Mutating a nanobody against an Activator of Hsp90 ATPase homologue 1/2-like protein

The target is an Activator of Hsp90 ATPase homologue 1/2-like C-terminal domain-containing protein from Actinomycetota, possibly a single domain of it. Its site is made mostly of helices and loops, with aromatic side chains lying among acidic ones.

Target sequence: MTTPTGEIIRTGQGAALRFEREYAFPPDEVWSALTTPERAGRWLGELSVTGDTARLVLGDTPDEIAELRVVACDRPYRIEVLWTFPGAAPTHLLVTLAPAAADRTALVLVHTFPALEPAHLPGYGCGWQHYLDALGAHLAGAPLPDWADYYPALLEPWRALVPSGG

Starting nanobody: QVQLQESGGGLVQAGGSLRLSCAASGRTDSIRIMGWFRQAPGKEREFVAAVDVKTGSSYNADSVKGRFTISRDNAKNTVSLQMNSLKPEDTAVYYCAAFPVRMGYTPEDDYWGQGTQVTVSS

In silico complex, binder last:
Amino acid sequence: MTTPTGEIIRTGQGAALRFEREYAFPPDEVWSALTTPERAGRWLGELSVTGDTARLVLGDTPDEIAELRVVACDRPYRIEVLWTFPGAAPTHLLVTLAPAAADRTALVLVHTFPALEPAHLPGYGCGWQHYLDALGAHLAGAPLPDWADYYPALLEPWRALVPSGG
Amino acid sequence: QVQLQESGGGLVQAGGSLRLSCAASGRTDSIRIMGWFRQAPGKEREFVAAVDVKTGSSYNADSVKGRFTISRDNAKNTVSLQMNSLKPEDTAVYYCAAFPVRMGYTPEDDYWGQGTQVTVSS
Repeated sequence: MTTPTGEIIRTGQGAALRFEREYAFPPDEVWSALTTPERAGRWLGELSVTGDTARLVLGDTPDEIAELRVVACDRPYRIEVLWTFPGAAPTHLLVTLAPAAADRTALVLVHTFPALEPAHLPGYGCGWQHYLDALGAHLAGAPLPDWADYYPALLEPWRALVPSGG
Repeated sequence: QVQLQESGGGLVQAGGSLRLSCAASGRTDSIRIMGWFRQAPGKEREFVAAVDVKTGSSYNADSVKGRFTISRDNAKNTVSLQMNSLKPEDTAVYYCAAFPVRMGYTPEDDYWGQGTQVTVSS
């Protein structure tokens, strides 16, 4: 049985979803998998880039489309984007990469939400947990993880990590 | 909207078998995962099994591994739970549920059936 492999941190009136991962690949290789549309299409979704903006169709579901705007980039170590699903407030996604040893990378992903929305956070938790496991599988040339291992099995565990509103 | 209808519950002796079915109707094209939860009196609802309706991949809770098998019939938009080697602790209301897979998930995106009672006697 899988368990949540990330955390939710209260940030004033909002929350931050934080994951740490280590991949057995150099930072340039991990960066390529994150940012190259052909590669992202193999584990995350269809990425279409125009200037400092992008459109991401997640997974195989054409009804989940994120609008991305790059607000900071220091290749291959750091990228910060505004992440917006239609009809929702913009959120901040920060991804950092650091060398962990020769040919290894420490990745930190932080997705920050301006308001604590208890109903929404479990889906982001399950989603990012799946996609970060998928990134590792893609880098290793292994089969992608099955969604059935994440939904709905991890929804309640992730909900239990959401800070109380008090 | 999606409607879920469970069937197949009932009373069975320990060691016996039951097969639950769940039929989905309505706008089912957005549903990726279907599965079963159960709730015994005085306990919280717990996950039992789920299947990806597009790939057929499935996942079972540890408490039912080796005894329960979830399967799908996409031609009929149904999901079944074959329950073998039933124990008194399997006694619960069993709920069918259907989920879209999305990061922007909220509980309002879920669909739930009304539940069907399974009672396992000693």

All structures here are computed, as is every verdict on whether binding rises, falls or holds; nothing is measured. Each variant is compared with the parent sequence, the best design up to that point. Residues are numbered sequentially along each chain, without an antibody numbering scheme.

Variant 1. Phe99Pro and Pro107Lys alter the binder's CDR3, where Phe99 rests on target Pro152 and Pro107 on target Ala119. When both are applied, the predicted hold on the target weakens sharply. No reliable bound structure emerges. Moving prolines may reshape the loop, but neither mutation can be singled out.

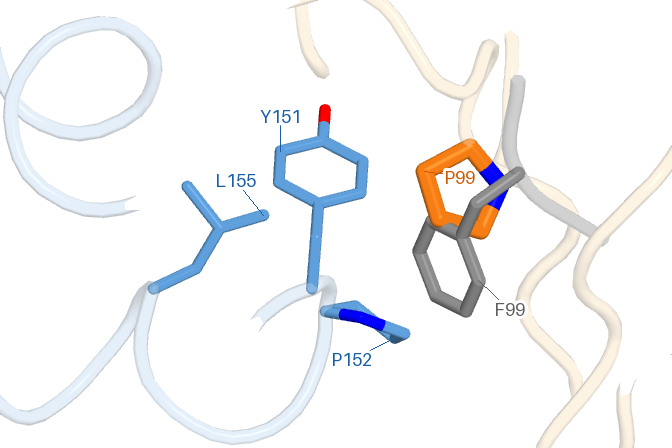
Phe99Pro near target Tyr151, Pro152 and Leu155, with the old side chain gray, the new one orange and target residues blue. Dashes in these pictures mark polar contacts in a single prediction; some don't hold up in repeat predictions, and the text doesn't count them.

Variant 2. Ser58Tyr changes a CDR2 residue that grazes target Ala148 and Asp149, and Val101Leu a CDR3 residue lying against target Trp147 and Tyr151. With these mutations, the nanobody is expected to bind less strongly. Tyr58 stays peripheral, while Leu101 keeps both aromatic partners and adds target Thr61. Binder Met103 gains target Leu58, but binder Thr106 loses target His120. The extra bulk may displace CDR3, though either mutation could be responsible.

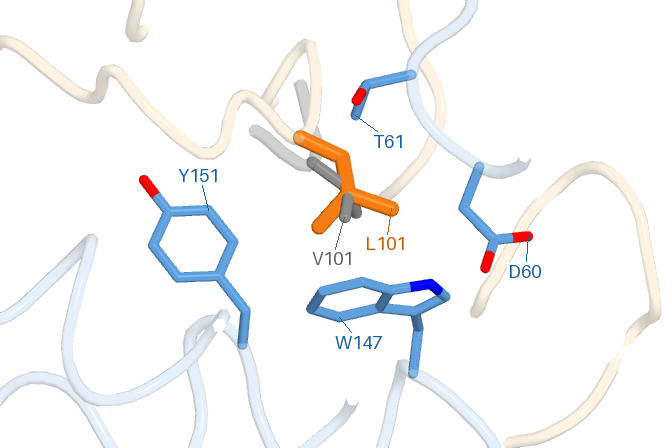
Val101Leu with target Asp60, Thr61, Trp147 and Tyr151.

Variant 3. Tyr105Met replaces a CDR3 ring that touches target Gly123 and Leu155. Against the parent sequence, this variant ties on predicted affinity and is not kept. Methionine settles against target Tyr151 instead, so one nonpolar contact seems to serve about as well as another.

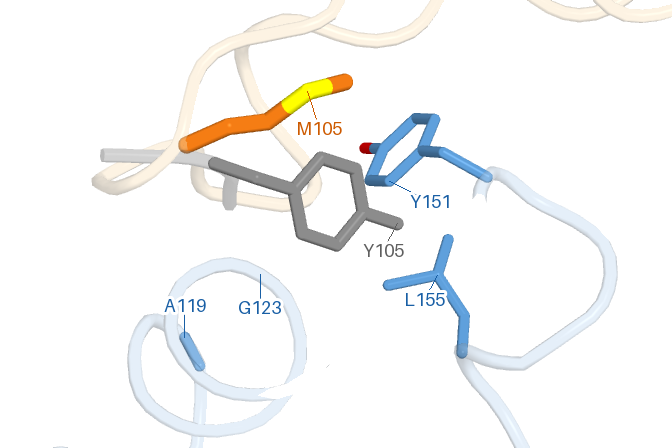
Tyr105Met with target Ala119, Gly123, Tyr151 and Leu155.

Variant 4. Tyr105Lys puts a positive charge in place of the same ring, beside target Gly123 and Leu155. Modelled binding persists essentially unchanged, and tyrosine stays. Lysine lies along target Tyr151 and hydrogen-bonds to it, while binder Thr106 picks up target Ala119. The position appears to accept quite different long side chains.

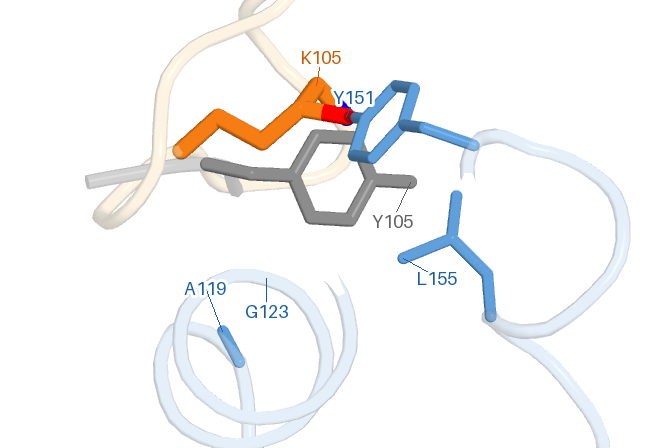
Tyr105Lys with target Ala119, Gly123, Tyr151 and Leu155.

Variant 5. Ala50Phe enlarges a CDR2 residue in contact with target Pro152. So mutated, the nanobody is predicted to bind far less strongly, and the model cannot place it with confidence. Binder Phe37, Phe47 and Phe99 already surround that proline, probably leaving no room for another ring.

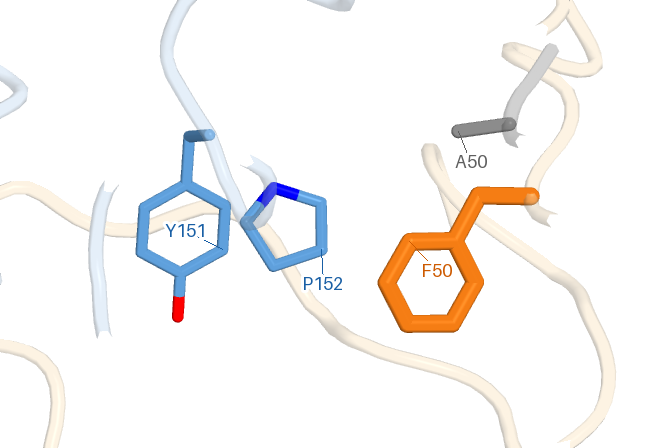
Ala50Phe with target Tyr151 and Pro152.

Variant 6. Met103Phe changes a CDR3 residue nestled among target Phe85, Tyr124, Gly127, Trp128 and Tyr131, with backbone hydrogen bonds to target Glu64 and Tyr124. This variant loses to the parent sequence on computed affinity. The ring adds target Leu58 and Trp83 and keeps the Glu64 bond, but not the Tyr124 bond. Elsewhere, binder Phe37 meets target Glu156, and binder Arg45 nears the like-charged target Arg159. A rigid ring may fit this pocket awkwardly despite touching more of it.

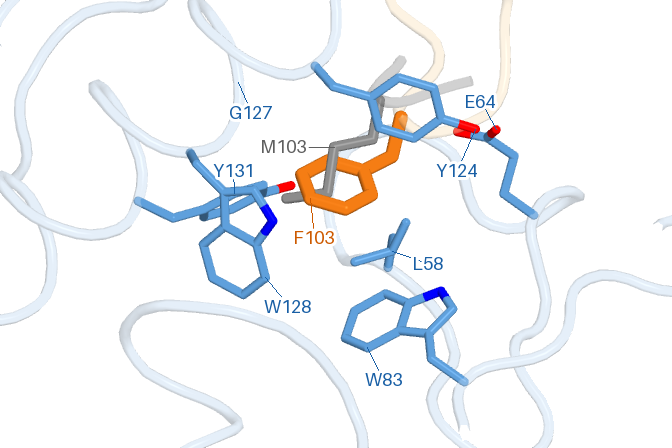
Met103Phe with target Leu58, Glu64, Trp83, Tyr124, Gly127, Trp128 and Tyr131.

Variant 7. Phe99Leu swaps the CDR3 ring on target Pro152 for a smaller hydrophobic group. When it is applied, predicted binding holds about level, and the parent sequence stands. Leucine touches both Tyr151 and Pro152 of the target, apparently covering enough to replace the ring in this setting.

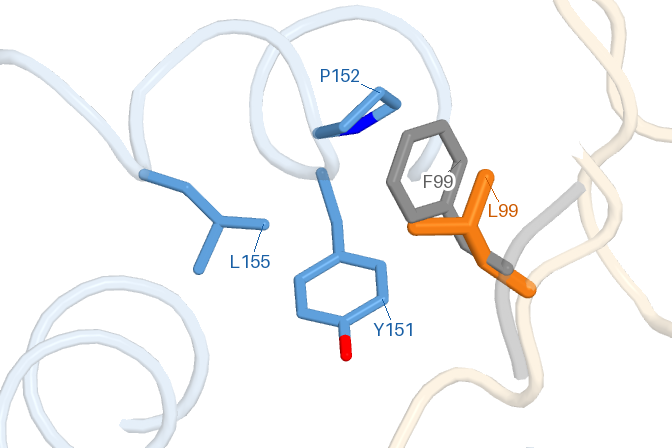
Phe99Leu with target Tyr151, Pro152 and Leu155.

Variant 8. Asp52Phe replaces a CDR2 carboxylate that only brushes target Trp147 and Ala148. With this mutation, the nanobody is expected to bind much less strongly. No dependable complex is obtained, so contacts offer no explanation. A residue that touches little may still lack space for a large ring.

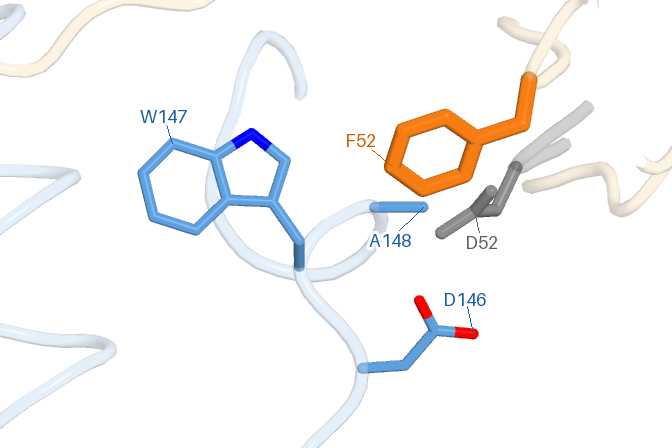
Asp52Phe with target Asp146, Trp147 and Ala148.

Variant 9. Pro100Arg changes a CDR3 residue in slight contact with target Tyr151. This variant wins on predicted affinity and becomes the parent sequence. Arginine forms a salt bridge with target Asp63, and a backbone hydrogen bond now links it to target Tyr151. The long, positive side chain probably pays off by reaching an acid that proline cannot, and removing proline may also free the backbone.

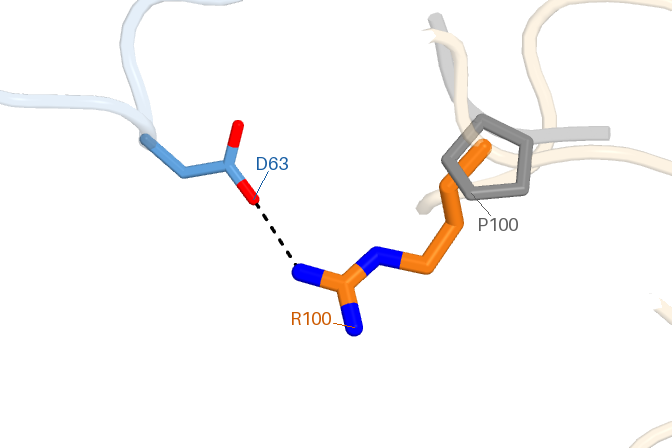
Pro100Arg with target Asp63.

Variant 10. Arg100Leu and Tyr105Val replace the binder's arginine, bonded to target Asp63 and Tyr151, and its tyrosine, now against target Gly123 and Tyr151. When both are applied, modelled binding weakens. Leu100 merely skims target Thr61, and Val105 target His120. Losing the salt bridge is a plausible cause, but the short valine also gives up contacts.

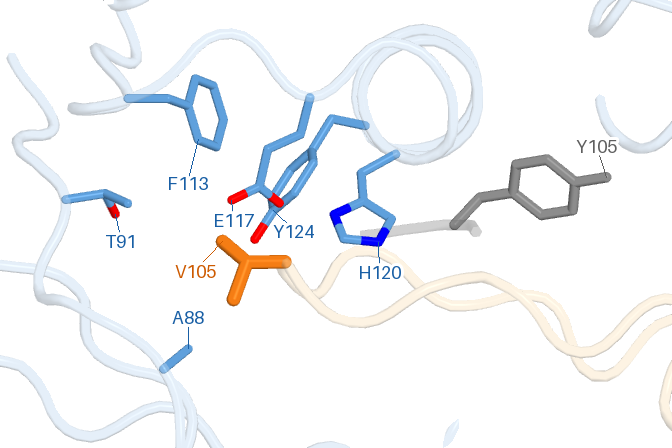
Tyr105Val, with the old binder laid onto the new pose, and target Ala88, Thr91, Phe113, Glu117, His120 and Tyr124.

Variant 11. Ser57Thr adds a methyl group to a CDR2 residue beside target Asp146. Carrying it, the nanobody is predicted to bind less strongly. Threonine keeps that contact and hydrogen-bonds to the aspartate, while binder Asp62 loses touch with target Met1. These small shifts do not clearly explain the decline.

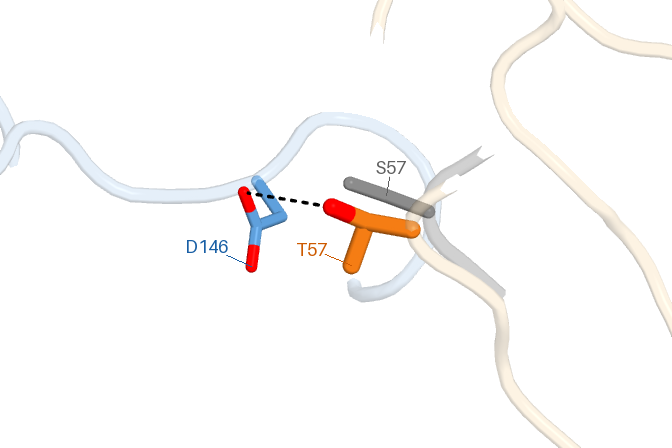
Ser57Thr with target Asp146.

Variant 12. Tyr59Arg changes a CDR2 residue that covers target Ala148, Asp149 and Ala153 and hydrogen-bonds to target Thr2. The variant ties with the parent sequence on computed affinity and is set aside. Arginine keeps Ala148 and forms a salt bridge with Asp149, but lets go of Thr2 and Ala153, and binder Asp62 again leaves target Met1. The new charge pair seems only to offset what is lost.

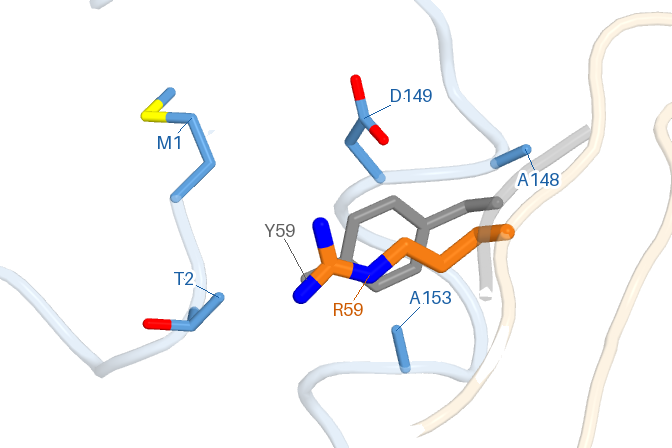
Tyr59Arg with target Met1, Thr2, Ala148, Asp149 and Ala153.

Variant 13. Arg32Leu changes a CDR1 residue at the fringe of target Asp60 and Trp147, and Arg100Gly removes the CDR3 side chain paired with target Asp63. When these are applied, the interaction is expected to weaken. Leu32 lies loosely by target Asp60 and Thr61, and Gly100 by Thr61, with the bonds to Asp63 and Tyr151 gone. Stripping positive charge from beside this acidic loop is a likely cause, although the two effects cannot be separated.

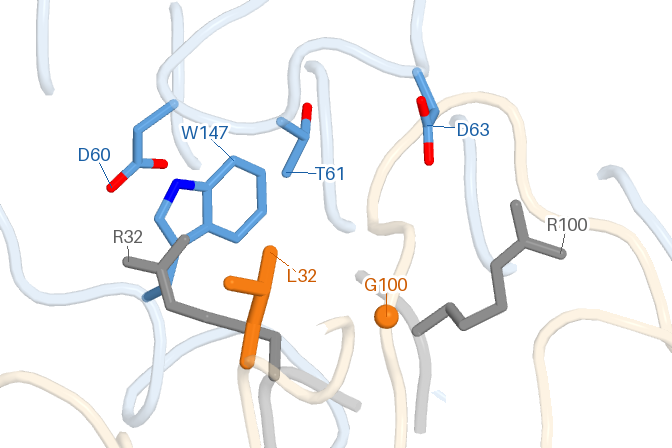
Arg32Leu and Arg100Gly with target Asp60, Thr61, Asp63 and Trp147.

Variant 14. Phe99Leu returns, this time next to binder Arg100, where the ring spans target Tyr151, Pro152 and Leu155. Now the mutated nanobody is predicted to bind less strongly. Leucine keeps Tyr151 and Pro152 but falls short of Leu155, and the contact of binder Asp62 with target Met1 disappears. The ring seems to do more in this parent sequence, which would explain why a once neutral mutation carries a cost.

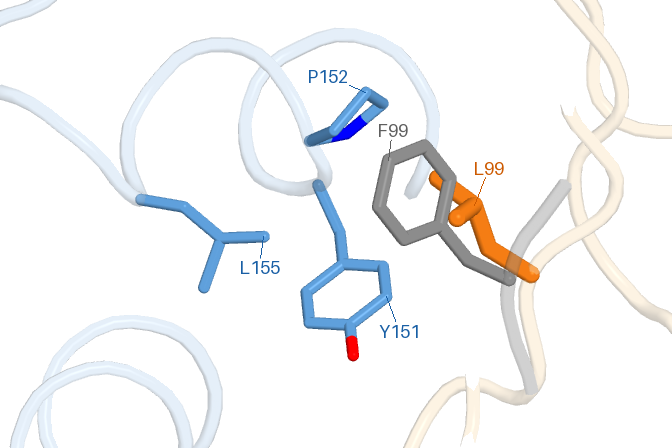
Phe99Leu with target Tyr151, Pro152 and Leu155.

Variant 15. Phe99Asp puts a carboxylate where that ring meets target Tyr151, Pro152 and Leu155. Against the parent sequence, this variant loses heavily on predicted affinity, and its binding position is left uncertain. Burying a charge against a largely nonpolar patch would mean shedding water with little in return.

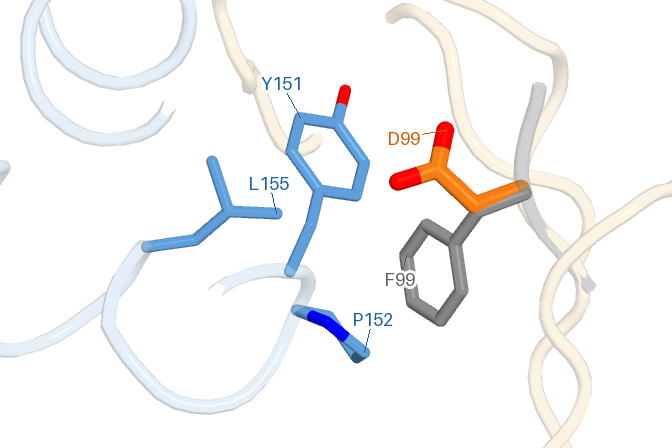
Phe99Asp, with the variant laid onto the earlier design's pose, and target Tyr151, Pro152 and Leu155.

Variant 16. Ile33Trp enlarges a CDR1 residue that sits against target Ala148 and Pro152. When it is applied, computed binding weakens greatly. Tryptophan adds target Trp147 and Tyr151, but binder Phe37 loses target Pro152, binder Ser57 loses target Asp146, and binder Tyr59 loses target Asp149. The large indole probably props the surrounding surfaces apart.

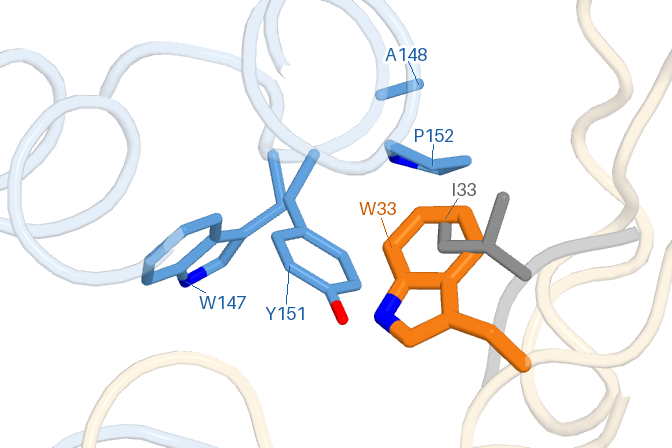
Ile33Trp with target Trp147, Ala148, Tyr151 and Pro152.

Variant 17. Asp52Asn neutralizes the CDR2 residue bordering target Trp147 and Ala148, while Met103Ile alters the CDR3 residue in the aromatic pocket around target Phe85 and Tyr124. With both, the nanobody is expected to bind more strongly, and this becomes the parent sequence. Binder Asn52 and Thr55 now hydrogen-bond to target Asp146, though binder Tyr59 loses target Ala148. Ile103 meets target Leu58, Phe85, Tyr124 and Gly127 and keeps the backbone bond to Glu64, giving up Trp83, Trp128, Tyr131 and the Tyr124 bond. An amide may suit Asp146 better than a repelling acid, and compact isoleucine may fit comfortably, but neither mutation is tested alone.

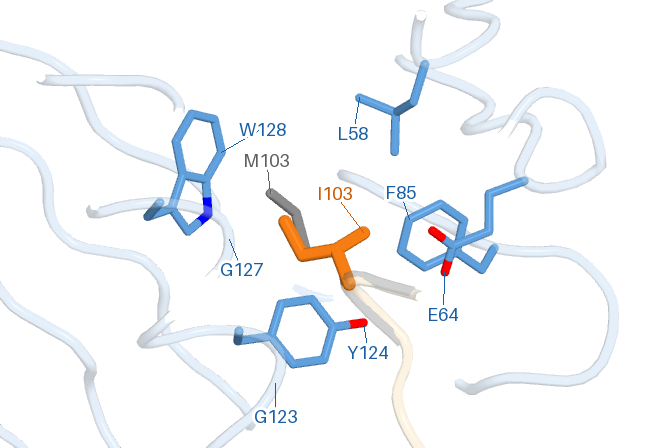
Met103Ile with target Leu58, Glu64, Phe85, Gly123, Tyr124, Gly127 and Trp128.

Variant 18. Tyr105Met is applied to the new parent sequence, in which the binder's ring contacts target Gly123 and Tyr151. The variant ties on predicted affinity and is not adopted. Methionine makes only glancing contact with target Glu64, His120, Gly123 and Tyr151, suggesting again that the ring contributes little.

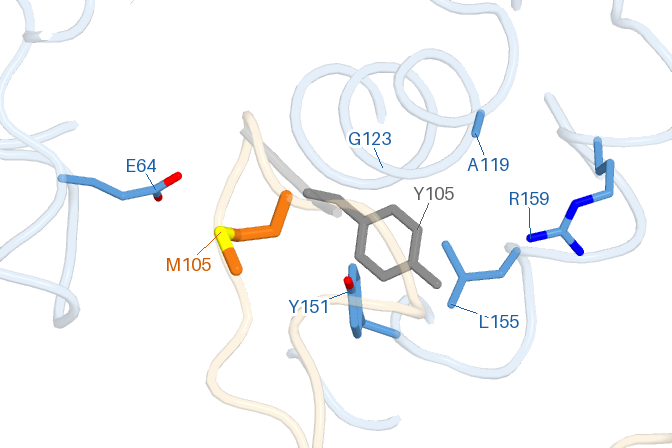
Tyr105Met with target Glu64, Ala119, Gly123, Tyr151, Leu155 and Arg159.

The best design overall is variant 17, which carries Asp52Asn, Pro100Arg and Met103Ile. Its interface is modelled with confidence, and it is predicted to bind far better than the starting nanobody.

Final sequence: QVQLQESGGGLVQAGGSLRLSCAASGRTDSIRIMGWFRQAPGKEREFVAAVNVKTGSSYNADSVKGRFTISRDNAKNTVSLQMNSLKPEDTAVYYCAAFRVRIGYTPEDDYWGQGTQVTVSS

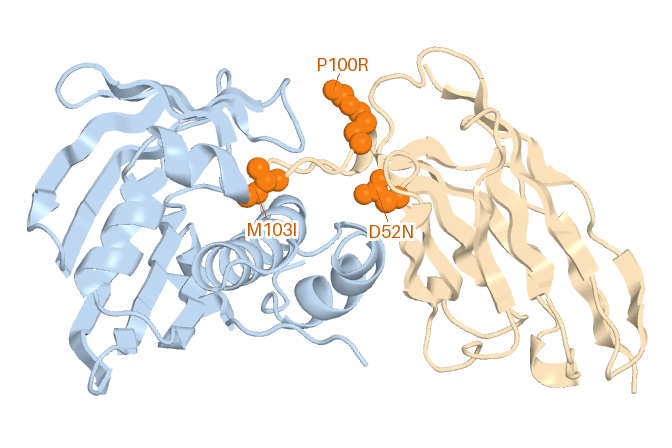
The whole final complex, with the target pale blue, the binder pale orange and side chains that differ from the start as orange spheres.

Against this target, the predictions favor a snug hydrophobic center bordered by partners for its acids. Binder Ile33, Phe37, Phe47, Phe99 and Val101 cover the target surface formed by Trp147, Ala148, Tyr151, Pro152 and Ala153, and position 99 does best as phenylalanine once Arg100 is present. Position 103 suits a nonaromatic hydrophobic side chain in the pocket by target Phe85 and Tyr124, with the backbone at 103 and 104 bonded to target Glu64.

Around that center, the clearest preference is for binder Arg100 opposite target Asp63. In the final model, binder Arg32 and Arg102 likewise pair with target Asp60 and Glu64, while the small, neutral Asn52, Thr55 and Ser57 gather around target Asp146. Position 105 tolerates methionine or lysine, and position 59 arginine, without gain.

The predictions argue against large rings at binder positions 33, 50, 52 and 103, an acid at 99, threonine at 57, and giving up Arg100. Added contact appears to help only when the rest of the interface can stay seated.